A glycine sits partway along a helix of the anti-anti-sigma regulatory factor from Paramagnetospirillum magneticum, leaving a gap among larger, mostly hydrophobic side chains. This protein is our target, and the binder is a helical minibinder of 85 residues.

The target sequence is: MDQIQFASFRPWSHKKSRSILTRWATEEFEYHMNISISHQDDTLTVRLDGTMDYTVTSQMNSLISDIGSIKAARVVVDLTKVARVDSVGLGMLHLAKDEIVSNGRHLTLRGASGNVRRLFELTDGDSSFHFE

The binder starts as: NEELSDEELLERYIKQSKLFLKFYDSFKENGNKEVSEEVVKEMIEELGLSPEEVEKLSEFIGKLKESAFEKFKKFYKKSHKKLEQ

Folding the sequences together gives this model.
Amino acid sequence: MDQIQFASFRPWSHKKSRSILTRWATEEFEYHMNISISHQDDTLTVRLDGTMDYTVTSQMNSLISDIGSIKAARVVVDLTKVARVDSVGLGMLHLAKDEIVSNGRHLTLRGASGNVRRLFELTDGDSSFHFE
Amino acid sequence: NEELSDEELLERYIKQSKLFLKFYDSFKENGNKEVSEEVVKEMIEELGLSPEEVEKLSEFIGKLKESAFEKFKKFYKKSHKKLEQ
């Protein structure tokens, strides 16, 4: 049982302000990500659609395991439809890279744009990711 | 909201990673069972995370192998070094 107890909070008295709560709810609560996997020849392509953050880390752990069980020399993670990556999501990609590369396979990130691309450029100072 | 400067983007990333590390340290200090109220309050205030989102983060941490989490921390420390230069 991997549950953690949180201390109770007296919540901030959130009167239902439409401007604040609506903006927060529409941007933060819909963190679900769709994952599509295709395997052709020696390439495994993983297409991600949504926000790559703490809400998808369990999916990412399972994906890393699935990638390990499918024989393909090249893994492509397609970020074209990923709108945002936070620090947890970025860390998960680094873990995935370590697993893939340590097994003699290649990882390529495809399609990163906007703030996502800039975040990779700012945080990947040793150019550890291959982009296309 | 989508056109952050490079400095703003990096500051947001570093703030998130520092708070995540505090969260992890609190979790370990409490026997891998809970996170202190002060750290959870800080997550809500600084990142705007709801209590539900903090609970989901705790589920993630509880599922990580300790060795994987240590690699995760190494990546965060590299990012922090870029800001300390």

All structures here, and all verdicts on whether binding rises, falls or holds, are computed rather than measured. Each step makes one or more mutations in the parent sequence, meaning the best binder so far.

Are I44M, E55K and L64M together harmful or helpful to the complex? Neither; the prediction is roughly neutral, and the parent sequence stays. Binder positions 44, in helix 2, and 55, in helix 3, have no lasting contact with the target before or after. The pose shifts and the binder's loop residue Met64 reaches target Leu95, but the set brings no net benefit.

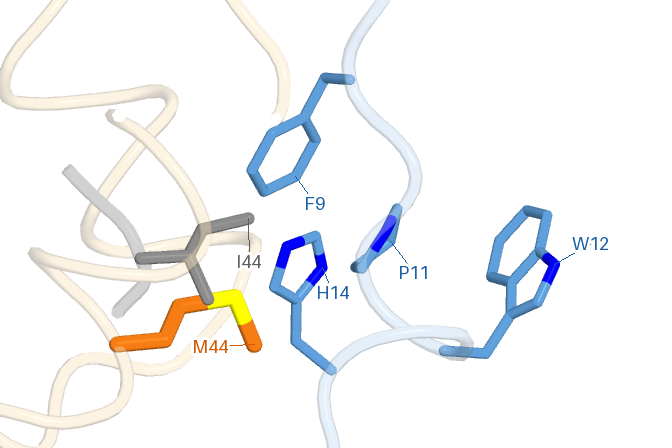
I44M is shown with the old side chain in gray, the new one in orange, and target Phe9, Pro11, Trp12 and His14 in blue. Throughout, dashed lines are the polar contacts of just the one model drawn; the text counts only contacts that most of the models share.

Would a variant with K33E, E34D and L64A outcompete the parent sequence for the target? No, it is predicted to lose, and it is dropped. All three are binder loop positions without a steady hold on the target. The variant cannot be placed reliably, so contacts do not explain the loss.

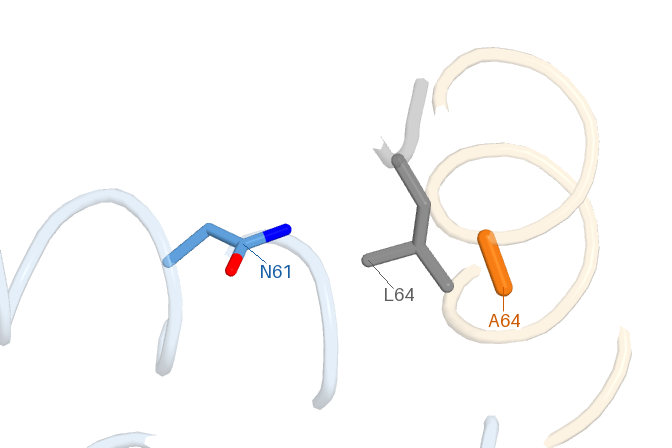
L64A is overlaid on the parent's pose, with target Asn61.

Could you say whether K56L is a favourable mutation for binding? It is computed to be unfavourable and is set aside. The binder's Lys56, in helix 3, makes no stable target contact, yet with leucine the binding mode becomes uncertain. Replacing a charge with a greasy side chain may matter even outside the contact surface.

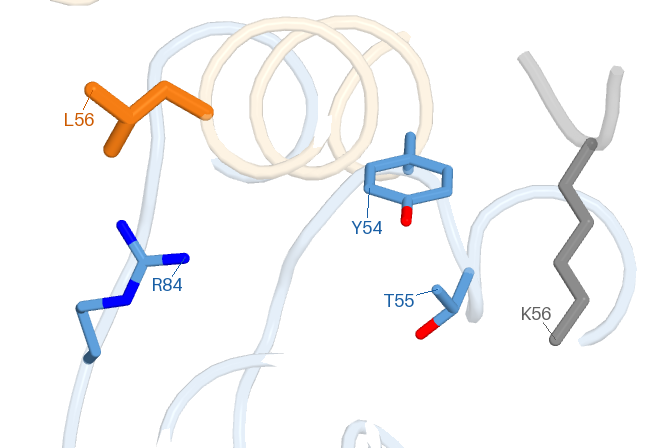
K56L is overlaid on the parent's pose, with target Tyr54, Thr55 and Arg84.

In what direction, if any, would L4M move binding? Predicted binding stays put, so leucine remains. This binder loop residue makes a backbone hydrogen bond to target Arg118, and methionine does the same. A bond through the main chain plausibly cares little which of two similar side chains is attached.

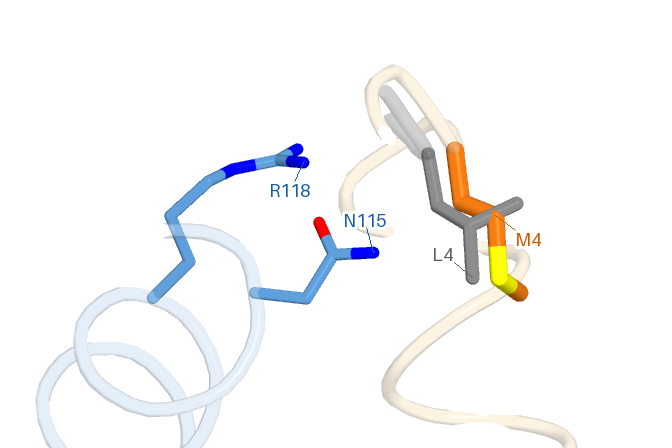
L4M is shown with target Asn115 and Arg118.

Does Y13R harm or help the complex? It is predicted to harm it, and tyrosine stays. From binder helix 1, Tyr13 rests against target Ser87, Leu90, Leu119 and Thr123, whereas the arginine variant finds no dependable pose. An aromatic ring probably suits this uncharged, leucine-lined patch better than a flexible, charged side chain.

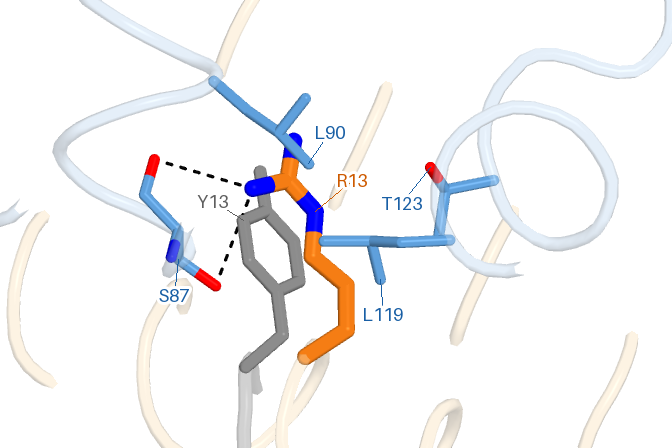
Y13R is shown with target Ser87, Leu90, Leu119 and Thr123.

Would the K71D variant beat the parent sequence to the target? Yes, the prediction is that it would, and it becomes the parent sequence. In binder helix 4, Lys71 only grazes target Asp98, while Asp71 lies against target His94 and forms a salt bridge with target Lys97. The pose shifts, letting binder Lys65 form a salt bridge and Ser67 a hydrogen bond with target Asp98, and binder Ser17 gains a backbone hydrogen bond to target Ser87. The benefit may come from this whole rearrangement.

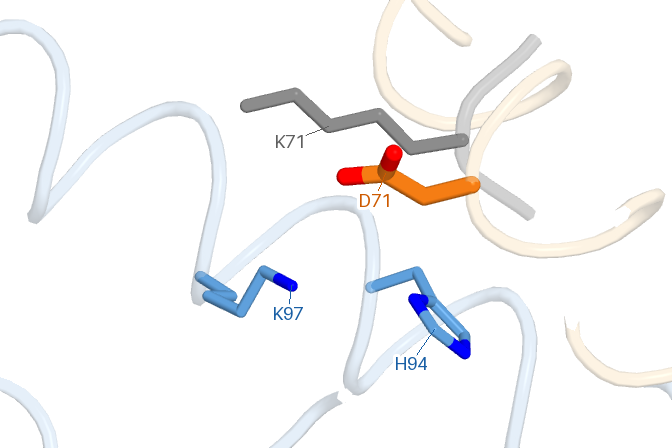
K71D is shown with target His94 and Lys97, the old binder overlaid on the new pose.

Is L10V a favourable mutation for binding? Yes, it is computed to be, and it is carried forward. Either side chain touches target Leu122 from binder helix 1, but the smaller valine may let the helix settle differently. As the pose moves, binder Leu4 engages target Asn115 and binder Gln16 hydrogen-bonds to target Asp86. In exchange, binder Leu9, Leu64 and Lys65 release target Leu119, Leu95 and Asp98, respectively.

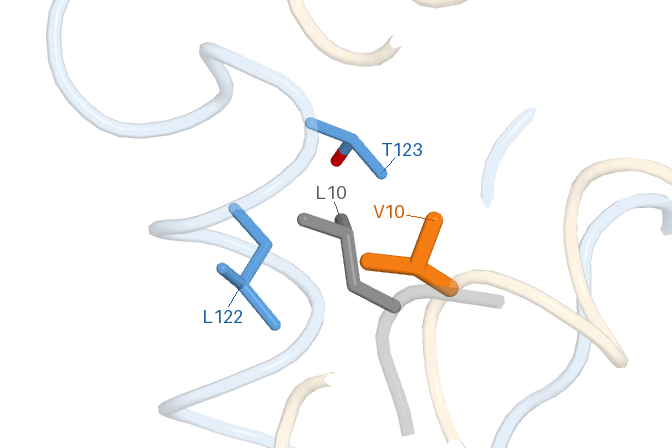
L10V is shown with target Leu122 and Thr123.

Which way, if any, would E53N, D71K and F75I move binding? Upward, by prediction, and all three are kept. In the parent's current pose, binder Asp71 sits near the like charge of target Asp98. Restoring lysine gives a salt bridge there, plus packing against target Leu95, which suggests that the preferred charge depends on the pose.

In binder helix 3, Asn53 settles against target Tyr54, which the glutamate only brushes. In helix 4, Ile75 retains the phenylalanine's contact with target His94 but not with Leu90 or Gly91. Binder Lys82 also loses its hydrogen bond to the backbone of target Leu122. No single mutation can take the credit.

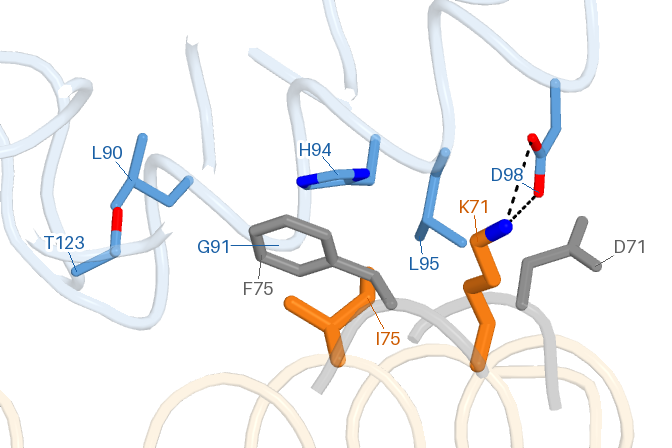
F75I and D71K are shown with target Leu90, Gly91, His94, Leu95, Asp98 and Thr123.

Are F60N, I75L and S79A harmful or helpful to the complex? Very harmful, according to the prediction, and none is kept. Phe60, in binder helix 3, covers target Thr57 and Met92, whereas asparagine meets Thr57 and Ser58 and leaves the methionine. In helix 4, Leu75 still touches target His94, but Ala79 loses the serine's contact with target Thr123. The shifted pose also brings binder Leu57 onto target Thr57 and binder Arg12 near target Arg84, a like charge. Lost hydrophobic packing is a plausible cause, though the mutations are not tested separately.

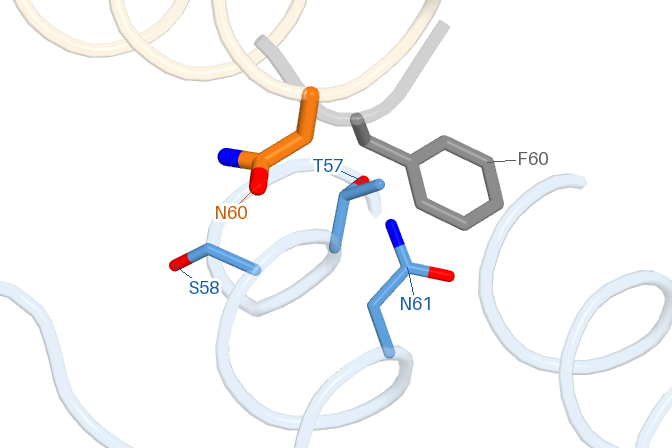
F60N is shown with target Thr57, Ser58 and Asn61, the old binder overlaid on the new pose.

Would the F72Y variant outcompete the parent sequence? No, it is predicted to lose by a wide margin and is discarded. Phe72, in binder helix 4, lies over target Gly91, Met92 and Leu95, where the glycine leaves room for a ring. Tyrosine trades the packing against Met92 for a hydrogen bond to its backbone. The pose shifts, binder Tyr13 leaves target Leu90, and binder Gln16 loses hydrogen bonds to target Asp86 and Ser87. Accommodating the hydroxyl seems to cost more than its bond repays.

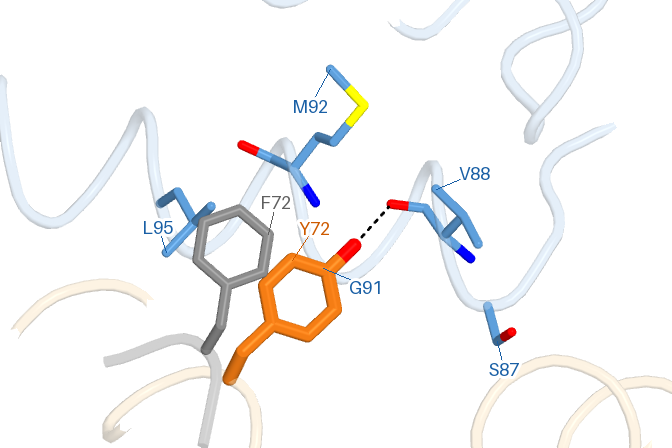
F72Y is shown with target Ser87, Val88, Gly91, Met92 and Leu95.

Would you call E2P, Q16E and A68Q favourable for binding? Yes, they are computed to be favourable, and they enter the parent sequence. The binder's loop residue Pro2 preserves a backbone hydrogen bond to target Asn115, and Gln68 in helix 4 touches target Leu95 as alanine does.

In helix 1, Glu16 gives up the glutamine's hydrogen bonds to the side chains of target Asp86 and Ser87, keeps the one to the Ser87 backbone, and gains a salt bridge with target Arg84. That bridge may outweigh the like charges now close together, binder Glu16 with target Asp86 and binder Arg12 with target Arg84, but the other mutations could also contribute.

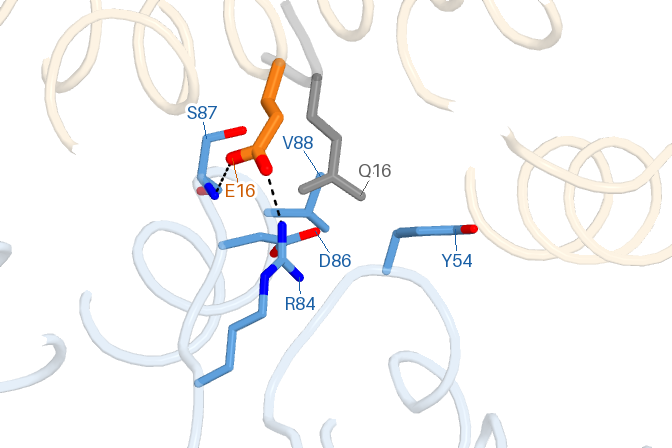
Q16E is shown with target Tyr54, Arg84, Asp86, Ser87 and Val88.

In what direction, if any, would S17A, K41I and V54I move binding? Sharply downward in the prediction, so the parent sequence stands. Ala17, in binder helix 1, keeps the backbone hydrogen bond to target Ser87, and binder positions 41 and 54, in helices 2 and 3, have no steady target contact either way. Yet the pose moves, parting binder Lys71 from target Leu95 and binder Tyr76 from target Ser87. The damage appears to be indirect.

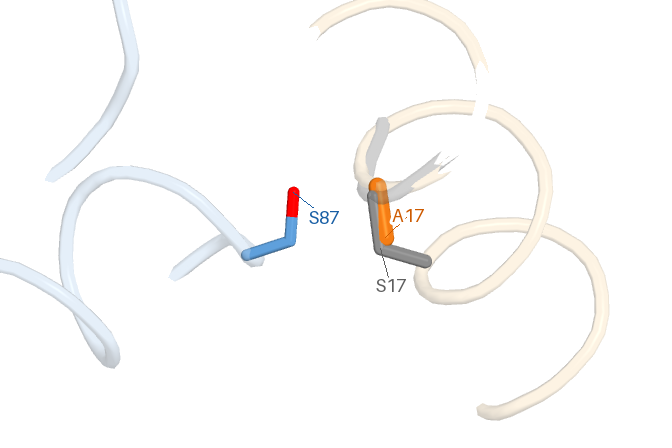
S17A is shown with target Ser87, the old binder overlaid on the new pose.

Do S36L, P51E and F72Y harm or help the complex? They are predicted to harm it and are left behind. The binder's Leu36, in a loop, newly reaches target Phe6 and Phe9, and its Glu51, in helix 3, reaches target Trp12. Binder Phe27, Lys33 and Val40 also meet this stretch. Meanwhile, binder Tyr72 lacks the phenylalanine's packing against target Val88 and Met92. Extra contacts near the target's N-terminus apparently do not compensate for a poorer central fit.

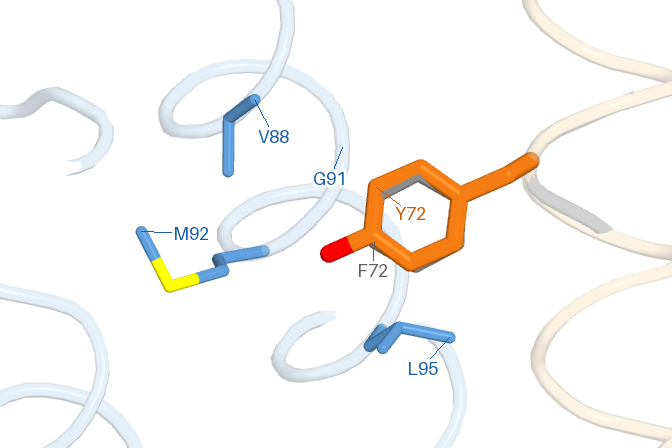
F72Y is shown with target Val88, Gly91, Met92 and Leu95, the old binder overlaid on the new pose.

Would F72Y alone outcompete the present parent sequence? No, it is expected to lose, and phenylalanine stays. Binder Tyr72 hydrogen-bonds to the backbone of target Val88 and Met92, and the shifted pose pairs binder Lys82 with target Asp124. However, packing against Met92 disappears, as in every variant with this tyrosine, which suggests that the spot prefers a wholly nonpolar ring.

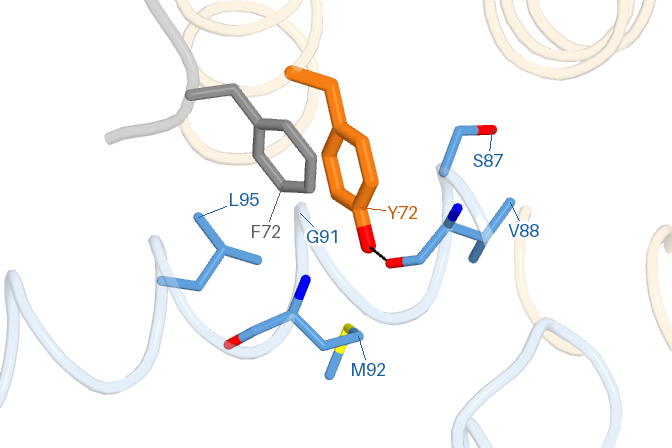
F72Y appears beside target Ser87, Val88, Gly91, Met92 and Leu95.

Could you say whether V54I alone is favourable for binding? It is computed to be neutral and is not adopted. Neither valine nor isoleucine at this position in binder helix 3 holds on to the target. The earlier large loss therefore probably traces to S17A, K41I or the combination of mutations.

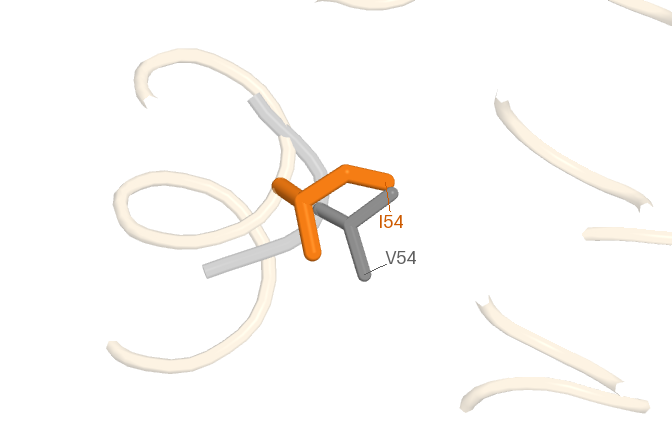
V54I is shown, with no target residue near enough to draw.

Which way, if any, would N1T, P2W and S17T move binding? Downward, by prediction, so they are dropped. In the binder's opening loop, Thr1 loses a faint contact with target Ala83, and Trp2 loses the backbone hydrogen bond to target Asn115. Binder Thr17 merely skims target Ser87, to which the serine is bonded.

The pose shifts, taking binder Leu4 from target Arg118 and binder Phe72 from target Val88. New contacts from binder Glu16, Pro51 and Lys82 to target Ser87, Phe9 and Thr123, respectively, seem not to compensate, and the blame cannot be assigned to one mutation.

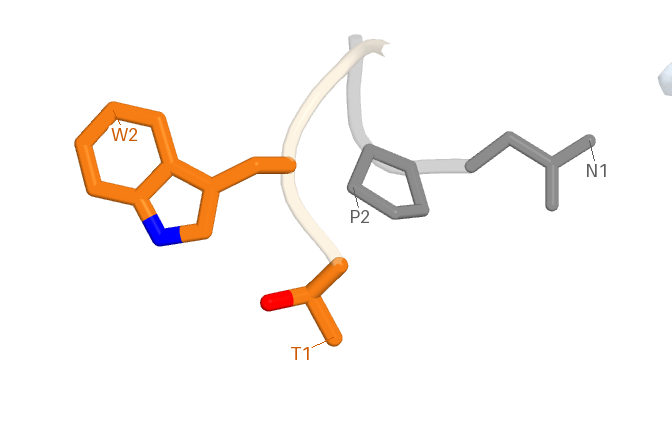
P2W and N1T are shown with the old binder overlaid on the new pose and no target residue near enough to draw.

The best design overall carries E2P, L10V, Q16E, E53N, A68Q and F75I, with position 71 back at lysine. It is predicted to be far better than the starting binder, and its interface is modelled with confidence.

Its sequence is: NPELSDEELVERYIKESKLFLKFYDSFKENGNKEVSEEVVKEMIEELGLSPENVEKLSEFIGKLKESQFEKFKKIYKKSHKKLEQ

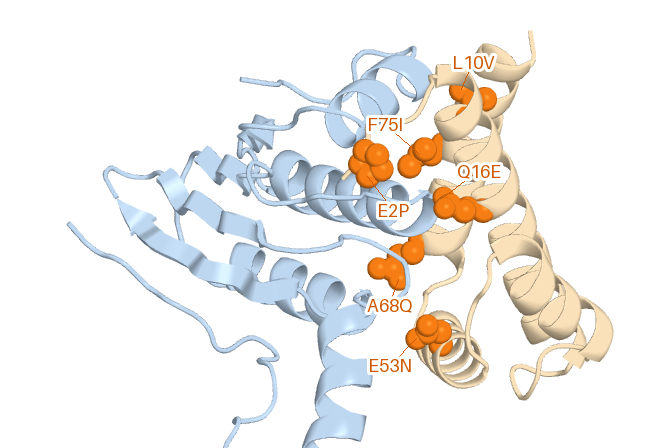
The whole final complex is shown with the target in pale blue, the binder in pale orange, and side chains that differ from the start as orange spheres.

Against this target, the predictions favour an aromatic centre. Binder Phe72 lies over target Gly91 among Val88, Met92 and Leu95, binder Phe60 covers target Thr57 and Met92, and binder Tyr13 sits against target Leu90 and Leu119. Binder Phe20 on target Val88, and binder Leu9 and Leu83 on target Leu122, extend the hydrophobic surface, although no step tests them.

Around that centre, the favoured design matches charges, with binder Asp6 facing target Arg118, binder Glu16 facing target Arg84, and binder Lys71 facing target Asp98. It also has a compact valine at position 10, a serine at 17 beside target Ser87, and an opening loop whose backbone bonds to target Asn115 and Arg118. The predictions argue against arginine at binder position 13, leucine at 56, tyrosine at 72 and, less certainly, a small polar residue at 60, and against gaining outlying contacts at the expense of central packing.